Q: What surface does this binder cover? The target is 3-dehydroquinate dehydratase from Bacteroides sp.

Target: MICVSIAGSEQLPEILRLRADMLELRFDLIREEPKMLFSLIPASVRVVATCRPGNMDDTERMDLLKASVDRGAAFLDLEIESSPGYFRELAGYAVEQGCQVIVSYHNHELTPGGDQLKAILEKAYQMGASVAKIATQVHSREDIGNLLSLYELPGRKVVIGMGERGRITRVAAPYLGAEFTFAAPEEGPGTAPGQLTYRRLKKIFQTIGPA

Starting minibinder: MSRFDFDDDDDLEELIDKLIRAIVLLMRDDGFFDDDDDDDDDRYERFLRRFRRLARRFQRYLERNNGSFIKKFGYFIFDVTNDGDFDFFDDLDD

In silico complex, binder last:
Amino acid sequence: MICVSIAGSEQLPEILRLRADMLELRFDLIREEPKMLFSLIPASVRVVATCRPGNMDDTERMDLLKASVDRGAAFLDLEIESSPGYFRELAGYAVEQGCQVIVSYHNHELTPGGDQLKAILEKAYQMGASVAKIATQVHSREDIGNLLSLYELPGRKVVIGMGERGRITRVAAPYLGAEFTFAAPEEGPGTAPGQLTYRRLKKIFQTIGPA
Amino acid sequence: MSRFDFDDDDDLEELIDKLIRAIVLLMRDDGFFDDDDDDDDDRYERFLRRFRRLARRFQRYLERNNGSFIKKFGYFIFDVTNDGDFDFFDDLDD
Repeated sequence: MICVSIAGSEQLPEILRLRADMLELRFDLIREEPKMLFSLIPASVRVVATCRPGNMDDTERMDLLKASVDRGAAFLDLEIESSPGYFRELAGYAVEQGCQVIVSYHNHELTPGGDQLKAILEKAYQMGASVAKIATQVHSREDIGNLLSLYELPGRKVVIGMGERGRITRVAAPYLGAEFTFAAPEEGPGTAPGQLTYRRLKKIFQTIGPA
Repeated sequence: MSRFDFDDDDDLEELIDKLIRAIVLLMRDDGFFDDDDDDDDDRYERFLRRFRRLARRFQRYLERNNGSFIKKFGYFIFDVTNDGDFDFFDDLDD
């Protein structure tokens, strides 16, 4: 399953025309409200609701994410660094409505060592993650080895490398047991360096066969 | 229950073959094969055959050497996809 990260509503028509089955809505980047965005997305498409910290306070972020749960989001992405109150309120709200929780860790500078990555993964499950997500900047072969070795551990997860040098991990992940992988939209801003477009990634999977 | 139970040699061989094919497709899409006098399809097919032979040797090496074989596979896919260097395979060719 390929999840397409959407950073602007203008990216939706092309991705829906290409028949994407899963989308991530970055509400920290999208101007439109959840009600409007969900009205454009077929009910058969799974939605990950994400709102990274930055320009919005936790109250604004919580309101957007709860509204997305109300609209039928399949997953809510909550950062591993979230304050306990913010996390408990949103995770509880999501679970009550059958929405699954992704606990996510990002490192845009480097990939932590193997033991540190294992500790991050375990912490995500201890917080109550349905799916743990780890995405880190790749600089070396050792970074890819440490990331991919996490698939030897139990639990639902998505582990990918960011940057041009980590691009292959987005292809490898489903075959190693990832819950899904991430693709960029065809045009406009991407959400992470080194993403492959949905069209490219779909063609690769169609050519080499299912996981 | 990981998808990768290393007790199943056929599943591991299939995985390695799929990932090698994916690497070759990415290299083609990035234009890696554009600078030869040969027909692109013929060069692609020769390249794919070479990769498959090396992938089988690499698989047998990984199966014989327990431990962090996922890390060694990660090194392999990093080197091939980022450097285009096949010397790693020659070092495994014993």

A: A mostly helical patch. Binder helix 1 lies across the target's hydrophobic I168, A172, Y175, I204 and I208, ending near R167 and R200. Helix 3 covers the target's R141 to E152 and reaches R165. All structures and binding effects here are model predictions, untested by any assay.

Q: Would you expect D29Q/F78Y to help it engage the target?

A: Yes, it should help. On helix 1, Q29 trades a salt bridge with target R200 for hydrogen bonds to that residue, backbone included, and contact with I204. On helix 3, Y78 keeps most of the phenylalanine's contacts and adds a hydrogen bond to target R165. Either could be responsible, and both enter the baseline, the best design so far.

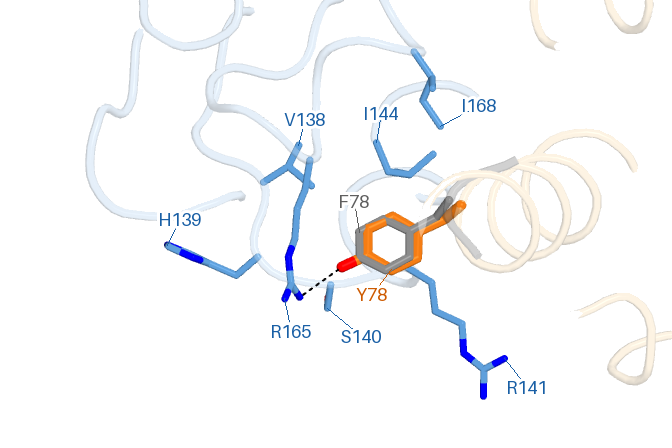
F78Y near target R141, I144 and R165, with the old side chain gray, the new one orange and target residues blue. Only one of the repeated predictions is pictured each time, with dashes for its possible hydrogen bonds; the description keeps to bonds found in a majority of the models.

Q: Is the F4Y/L19G mutant predicted to bind more weakly than the baseline, or more strongly?

A: Much more weakly, most likely. Loop residue 4 shifts from target Y151 and L176 to Y175, while glycine at 19 loses hold of A172 and Y175. Glycine removes a hydrophobic side chain and tends to loosen helices, so it is a plausible cause.

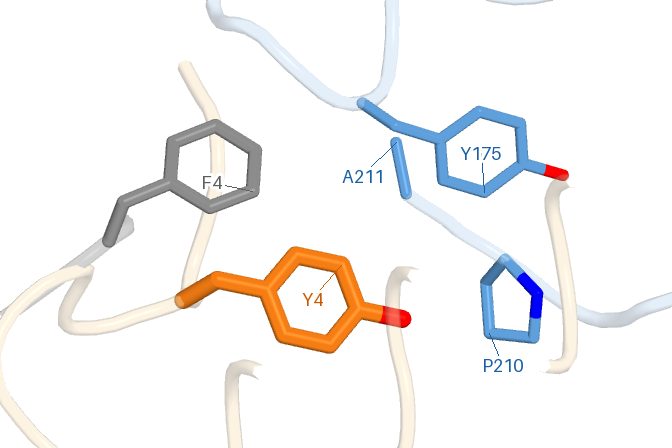
F4Y near target Y175, P210 and A211, with the old binder laid onto the new pose.

Q: Does F4L/L25Q/Q29R hurt binding?

A: Yes, badly, by prediction. The mutant cannot be placed reliably, so its contacts are unknown. Binder L25 normally rests against target I204, T207 and I208, and an arginine at 29 might repel target R200, but no swap can be singled out.

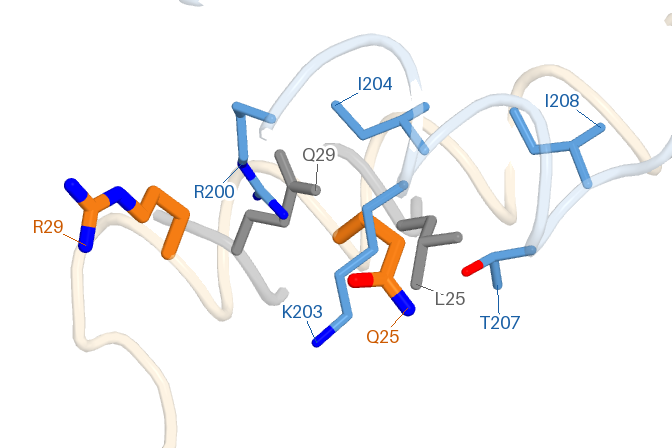
Q29R and L25Q with target R200, I204, T207 and I208.

Q: Does L26V/D30Y favour binding or disfavour it?

A: The model strongly disfavours it. On helix 1, the shorter V26 keeps target I168 and V171 but no longer reaches L196 or I204. Y30 leans against R167 and L196, giving up the salt bridges to R167 and R200. Binder Q29 also loses its hydrogen bonds.

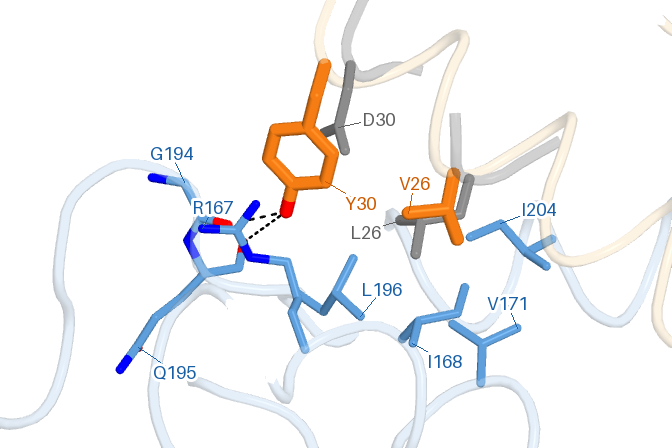
L26V and D30Y near target R167, I168, V171 and L196.

Q: Does L25R weaken or strengthen the grip?

A: It is predicted to weaken it greatly, leaving no dependable bound structure. A long, charged side chain probably sits poorly in the largely nonpolar spot between target I204, T207 and I208.

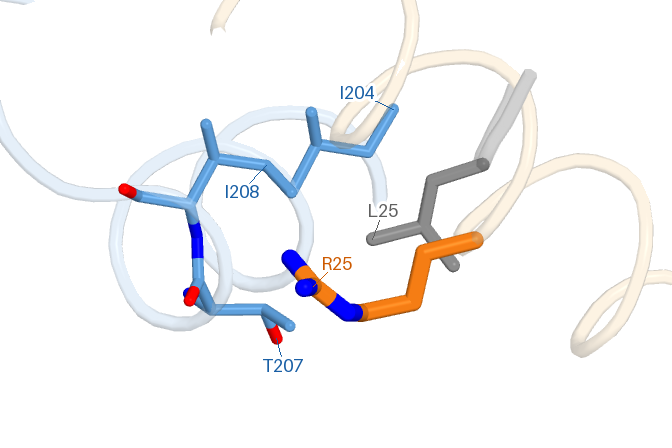
L25R laid onto the earlier design's pose, beside target I204, T207 and I208.

Q: With L25S, would you call it a stronger or weaker binder?

A: Neither; it is modelled as comparable. Serine touches only target I204, and binder R3 gains a hydrogen bond to the A211 backbone. Leucine thus seems dispensable, and arginine's trouble probably lies in its length or charge. The baseline keeps L25.

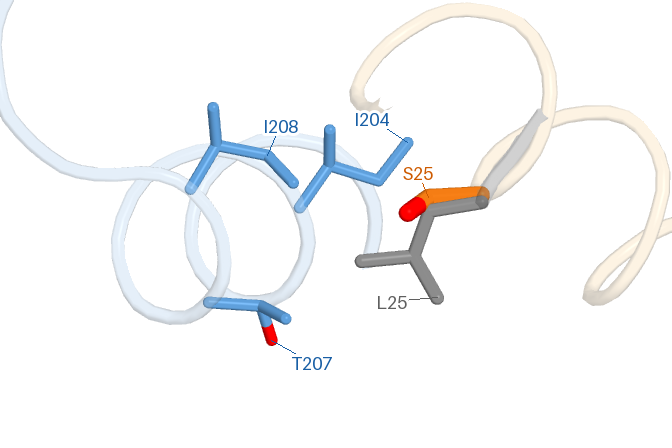
L25S beside target I204, T207 and I208.

Q: Should M1S/I70L help engagement?

A: Yes, it is expected to help. On helix 3, L70 keeps target L148, E152 and L176 and exchanges S149 for Y151, perhaps because leucine branches farther from the backbone. S1 only grazes target P154, where methionine had no lasting contact. Both swaps carry forward, their shares unknown.

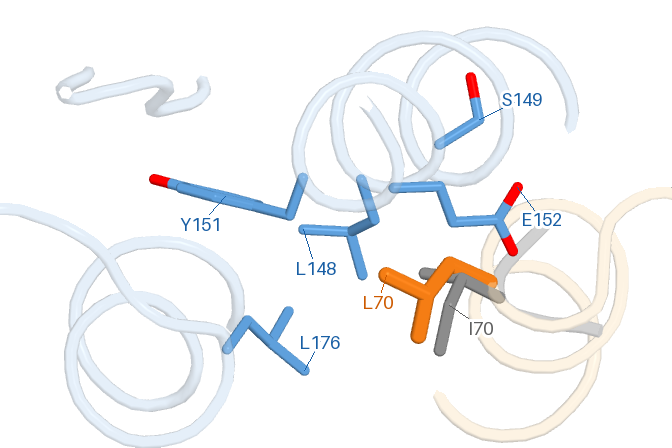
I70L among target L148, S149, Y151, E152 and L176.

Q: Would R21Y/G74A be expected to bind more weakly or more strongly?

A: More weakly, most likely. Y21 adds target T207 to its I208 contact. Binder G74 skims target I144, G145 and L148, whereas alanine presses on I144, and neighbouring Y75 loses G145. The helices may lie too close there for an extra methyl group.

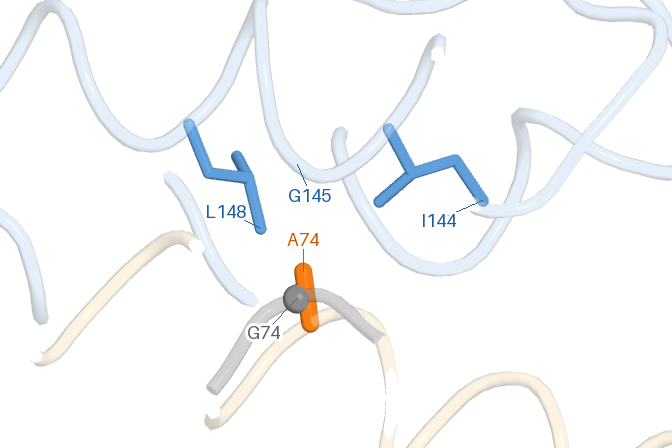
G74A facing target I144, G145 and L148.

Q: Is F4I/D30I harmful to binding?

A: Yes, in the model. I4 loses the phenylalanine's contacts with target E152 and L176. I30 touches R167 but cannot form salt bridges with it or R200. As with D30Y, removing this acid accompanies a decline, though again alongside another swap.

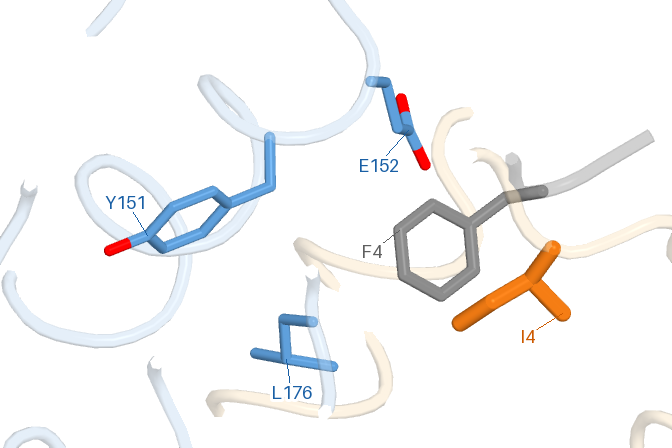
F4I near target Y151, E152 and L176.

Q: Is binding favoured or disfavoured by F4Y/R21E/Y75I?

A: Neither, the predictions suggest. Y4 only brushes target Y175 and A211, E21 still meets I208, and I75 keeps R141 while losing E142 and G145. The baseline stands. Since F4Y is tolerated here, L19G looks the likelier cause of the earlier drop.

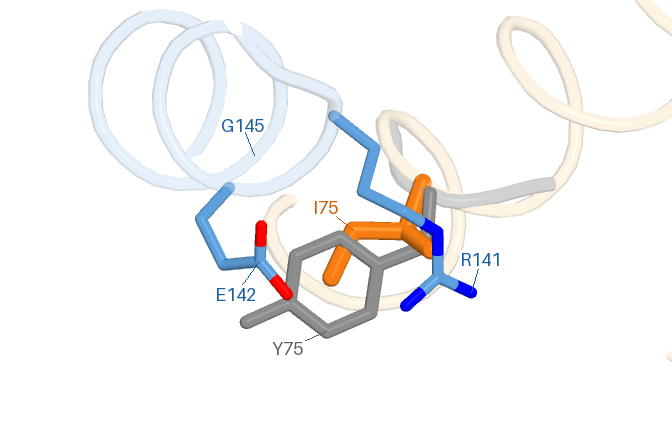
Y75I near target R141, E142 and G145.

Q: What does S68Q do to the grip?

A: The computed grip is essentially unchanged. This loop serine hydrogen-bonds to target E152, which glutamine hardly reaches, so that bond seems to matter little. S68 stays.

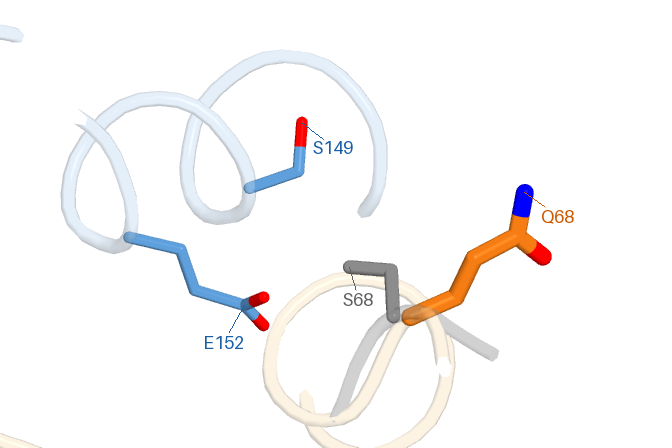
S68Q beside target S149 and E152.

Q: Would R21Q/K71R/T81Y make a stronger or weaker binder?

A: A comparable one, by prediction, so the baseline holds. Q21 keeps target I208 and Y81 keeps I168. On helix 3, R71 stays over G145, trading a hydrogen bond with N146 for contact with S149. The interface is much as before.

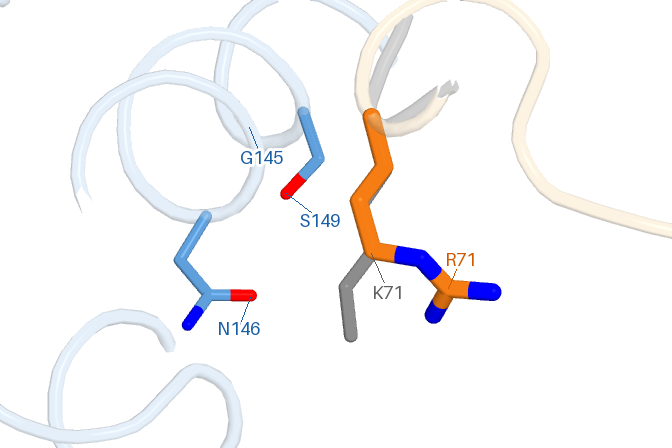
K71R near target G145, N146 and S149.

Q: Would you expect L25M/Y78D/D79W to help?

A: No, it should hinder engagement severely. M25 keeps leucine's contacts and adds target K203. D78 forms salt bridges with R141 and R165 but loses S140, while W79 gives up its salt bridge to R141. Charge pairing may be a poor substitute for a ring at 78, though the other swaps could contribute.

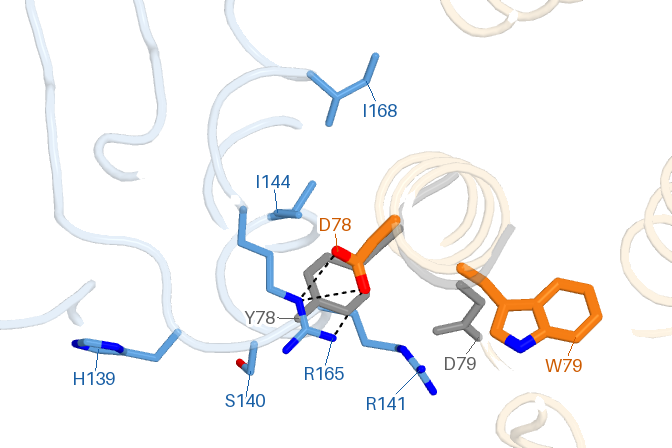
Y78D and D79W near target S140, R141, I144 and R165.

Q: Is K18I/Y78H/D79E predicted to bind more weakly or more strongly?

A: More weakly, most likely. On helix 1, I18 keeps target Y175 and I208 but loses the hydrogen bond to the P210 backbone. H78 still hydrogen-bonds to R165, though its smaller ring no longer rests against it. E79 preserves the R141 salt bridge. Binder L15 and A22 also slip off Y175, so the cause is uncertain.

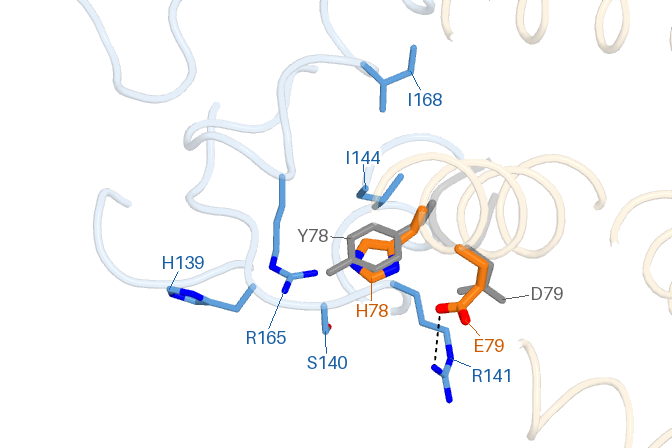
Y78H and D79E near target S140, R141, I144 and R165.

Q: Does K18V/L19I/K71D hurt binding?

A: No, it is predicted to help, and all three join the baseline. V18 holds target Y175 and I208 without the P210 bond, I19 keeps only A172, and D71 keeps G145 without the N146 bond. The binder's S2 and R3 gain backbone hydrogen bonds to target Y175 and P210, which may compensate. The swapped residues' own contacts don't explain the gain.

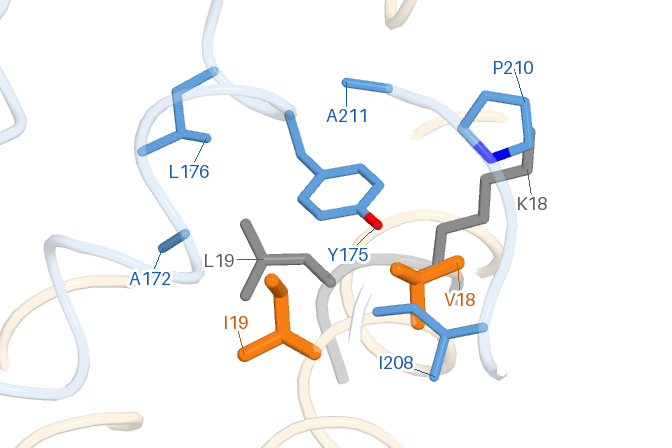
K18V and L19I near target A172, Y175, L176 and I208.

Q: Does D71E/I77Y favour binding or disfavour it?

A: It strongly disfavours it in the model. E71 has only glancing contact with target G145 and S149. Y77 meets I144 and I168, as isoleucine does, but binder L70, F73 and Y75 each lose a contact. The larger ring may be prying helix 3 away.

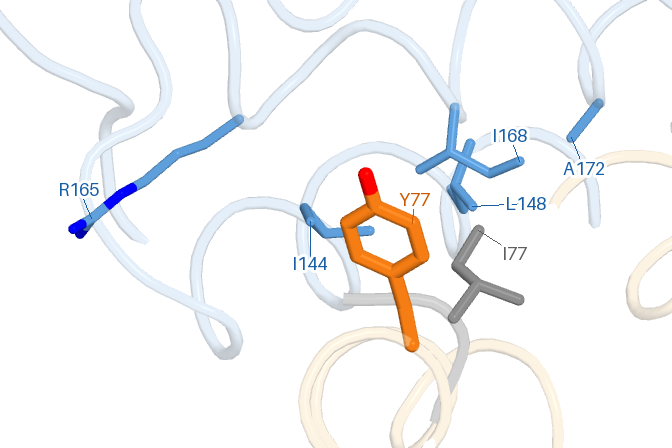
I77Y among target I144, L148, I168 and A172.

Q: Does D71Y weaken or strengthen the grip?

A: It is expected to strengthen it, and Y71 is kept. Tyrosine covers target N146 as well as G145. Glycine leaves an open spot on the target helix, which plausibly suits a flat ring. The gain comes despite binder L70 losing S149 and Y75 losing G145.

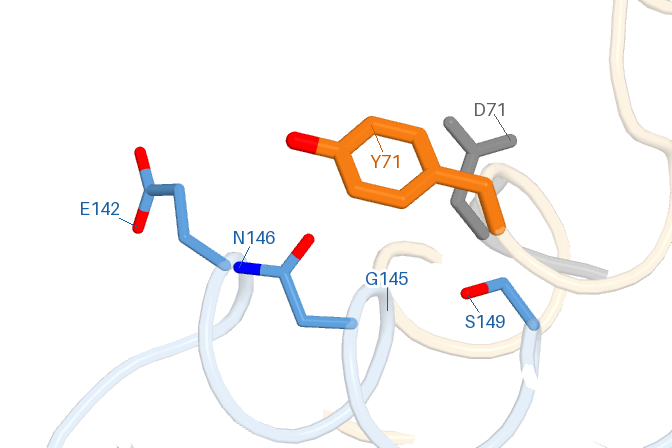
D71Y over target G145 and N146.

Q: With G67N/Y75I/N82V, is the binder stronger or weaker?

A: Weaker, by prediction. In the loop, N67 adds only a faint touch on target E152. I75 retains R141 and E142, but V82 loses R165, and binder Y78 loses V138 and its hydrogen bond to the H139 backbone. Y75I was tolerated in another combination, so suspicion leans toward the other swaps.

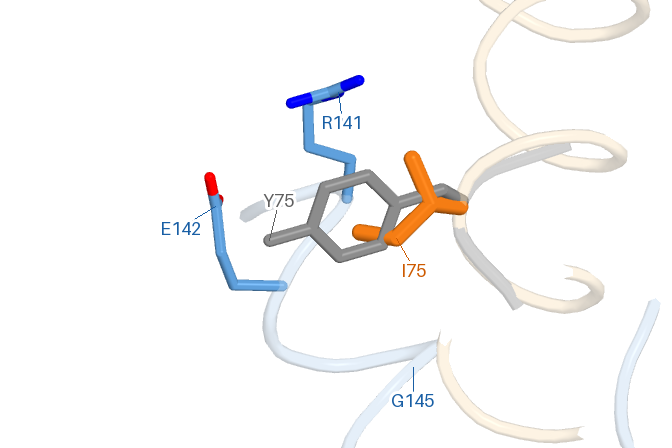
Y75I beside target R141, E142 and G145.

Q: Which design comes out best overall?

A: The one carrying M1S/K18V/L19I/D29Q/I70L/K71Y/F78Y. It is predicted to bind far better than the start, with a confidently modelled interface.

Final design: SSRFDFDDDDDLEELIDVIIRAIVLLMRQDGFFDDDDDDDDDRYERFLRRFRRLARRFQRYLERNNGSFLYKFGYFIYDVTNDGDFDFFDDLDD

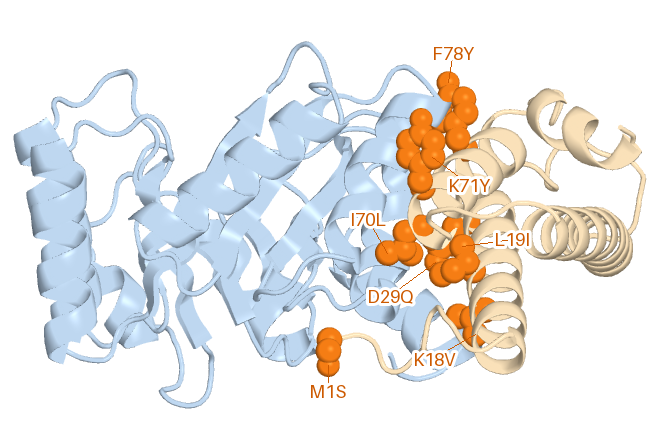
The whole final complex, target pale blue and binder pale orange, with side chains that differ from the start as orange spheres.

Q: What does this target want from a binder?

A: The predictions favour hydrophobic side chains at binder 18, 19 and 26, against target A172, Y175, I204 and I208, and at 70 and 77, against L148, I144 and I168. They favour tyrosine at 71, over G145 and N146, and at 78, between the H139 backbone and R165. The target's arginines suit polar partners: Q29 for R200, D30 for R167 and R200, and D79 for R141. Binder position 68 seems forgiving.

They argue clearly against arginine at 25, and more tentatively against glycine at 19, added bulk at 74 or 77, and replacing L26, D30 or Y78. Only L25R and D71Y shift the predicted binding as lone swaps; the other preferences are inferred from combinations and contacts.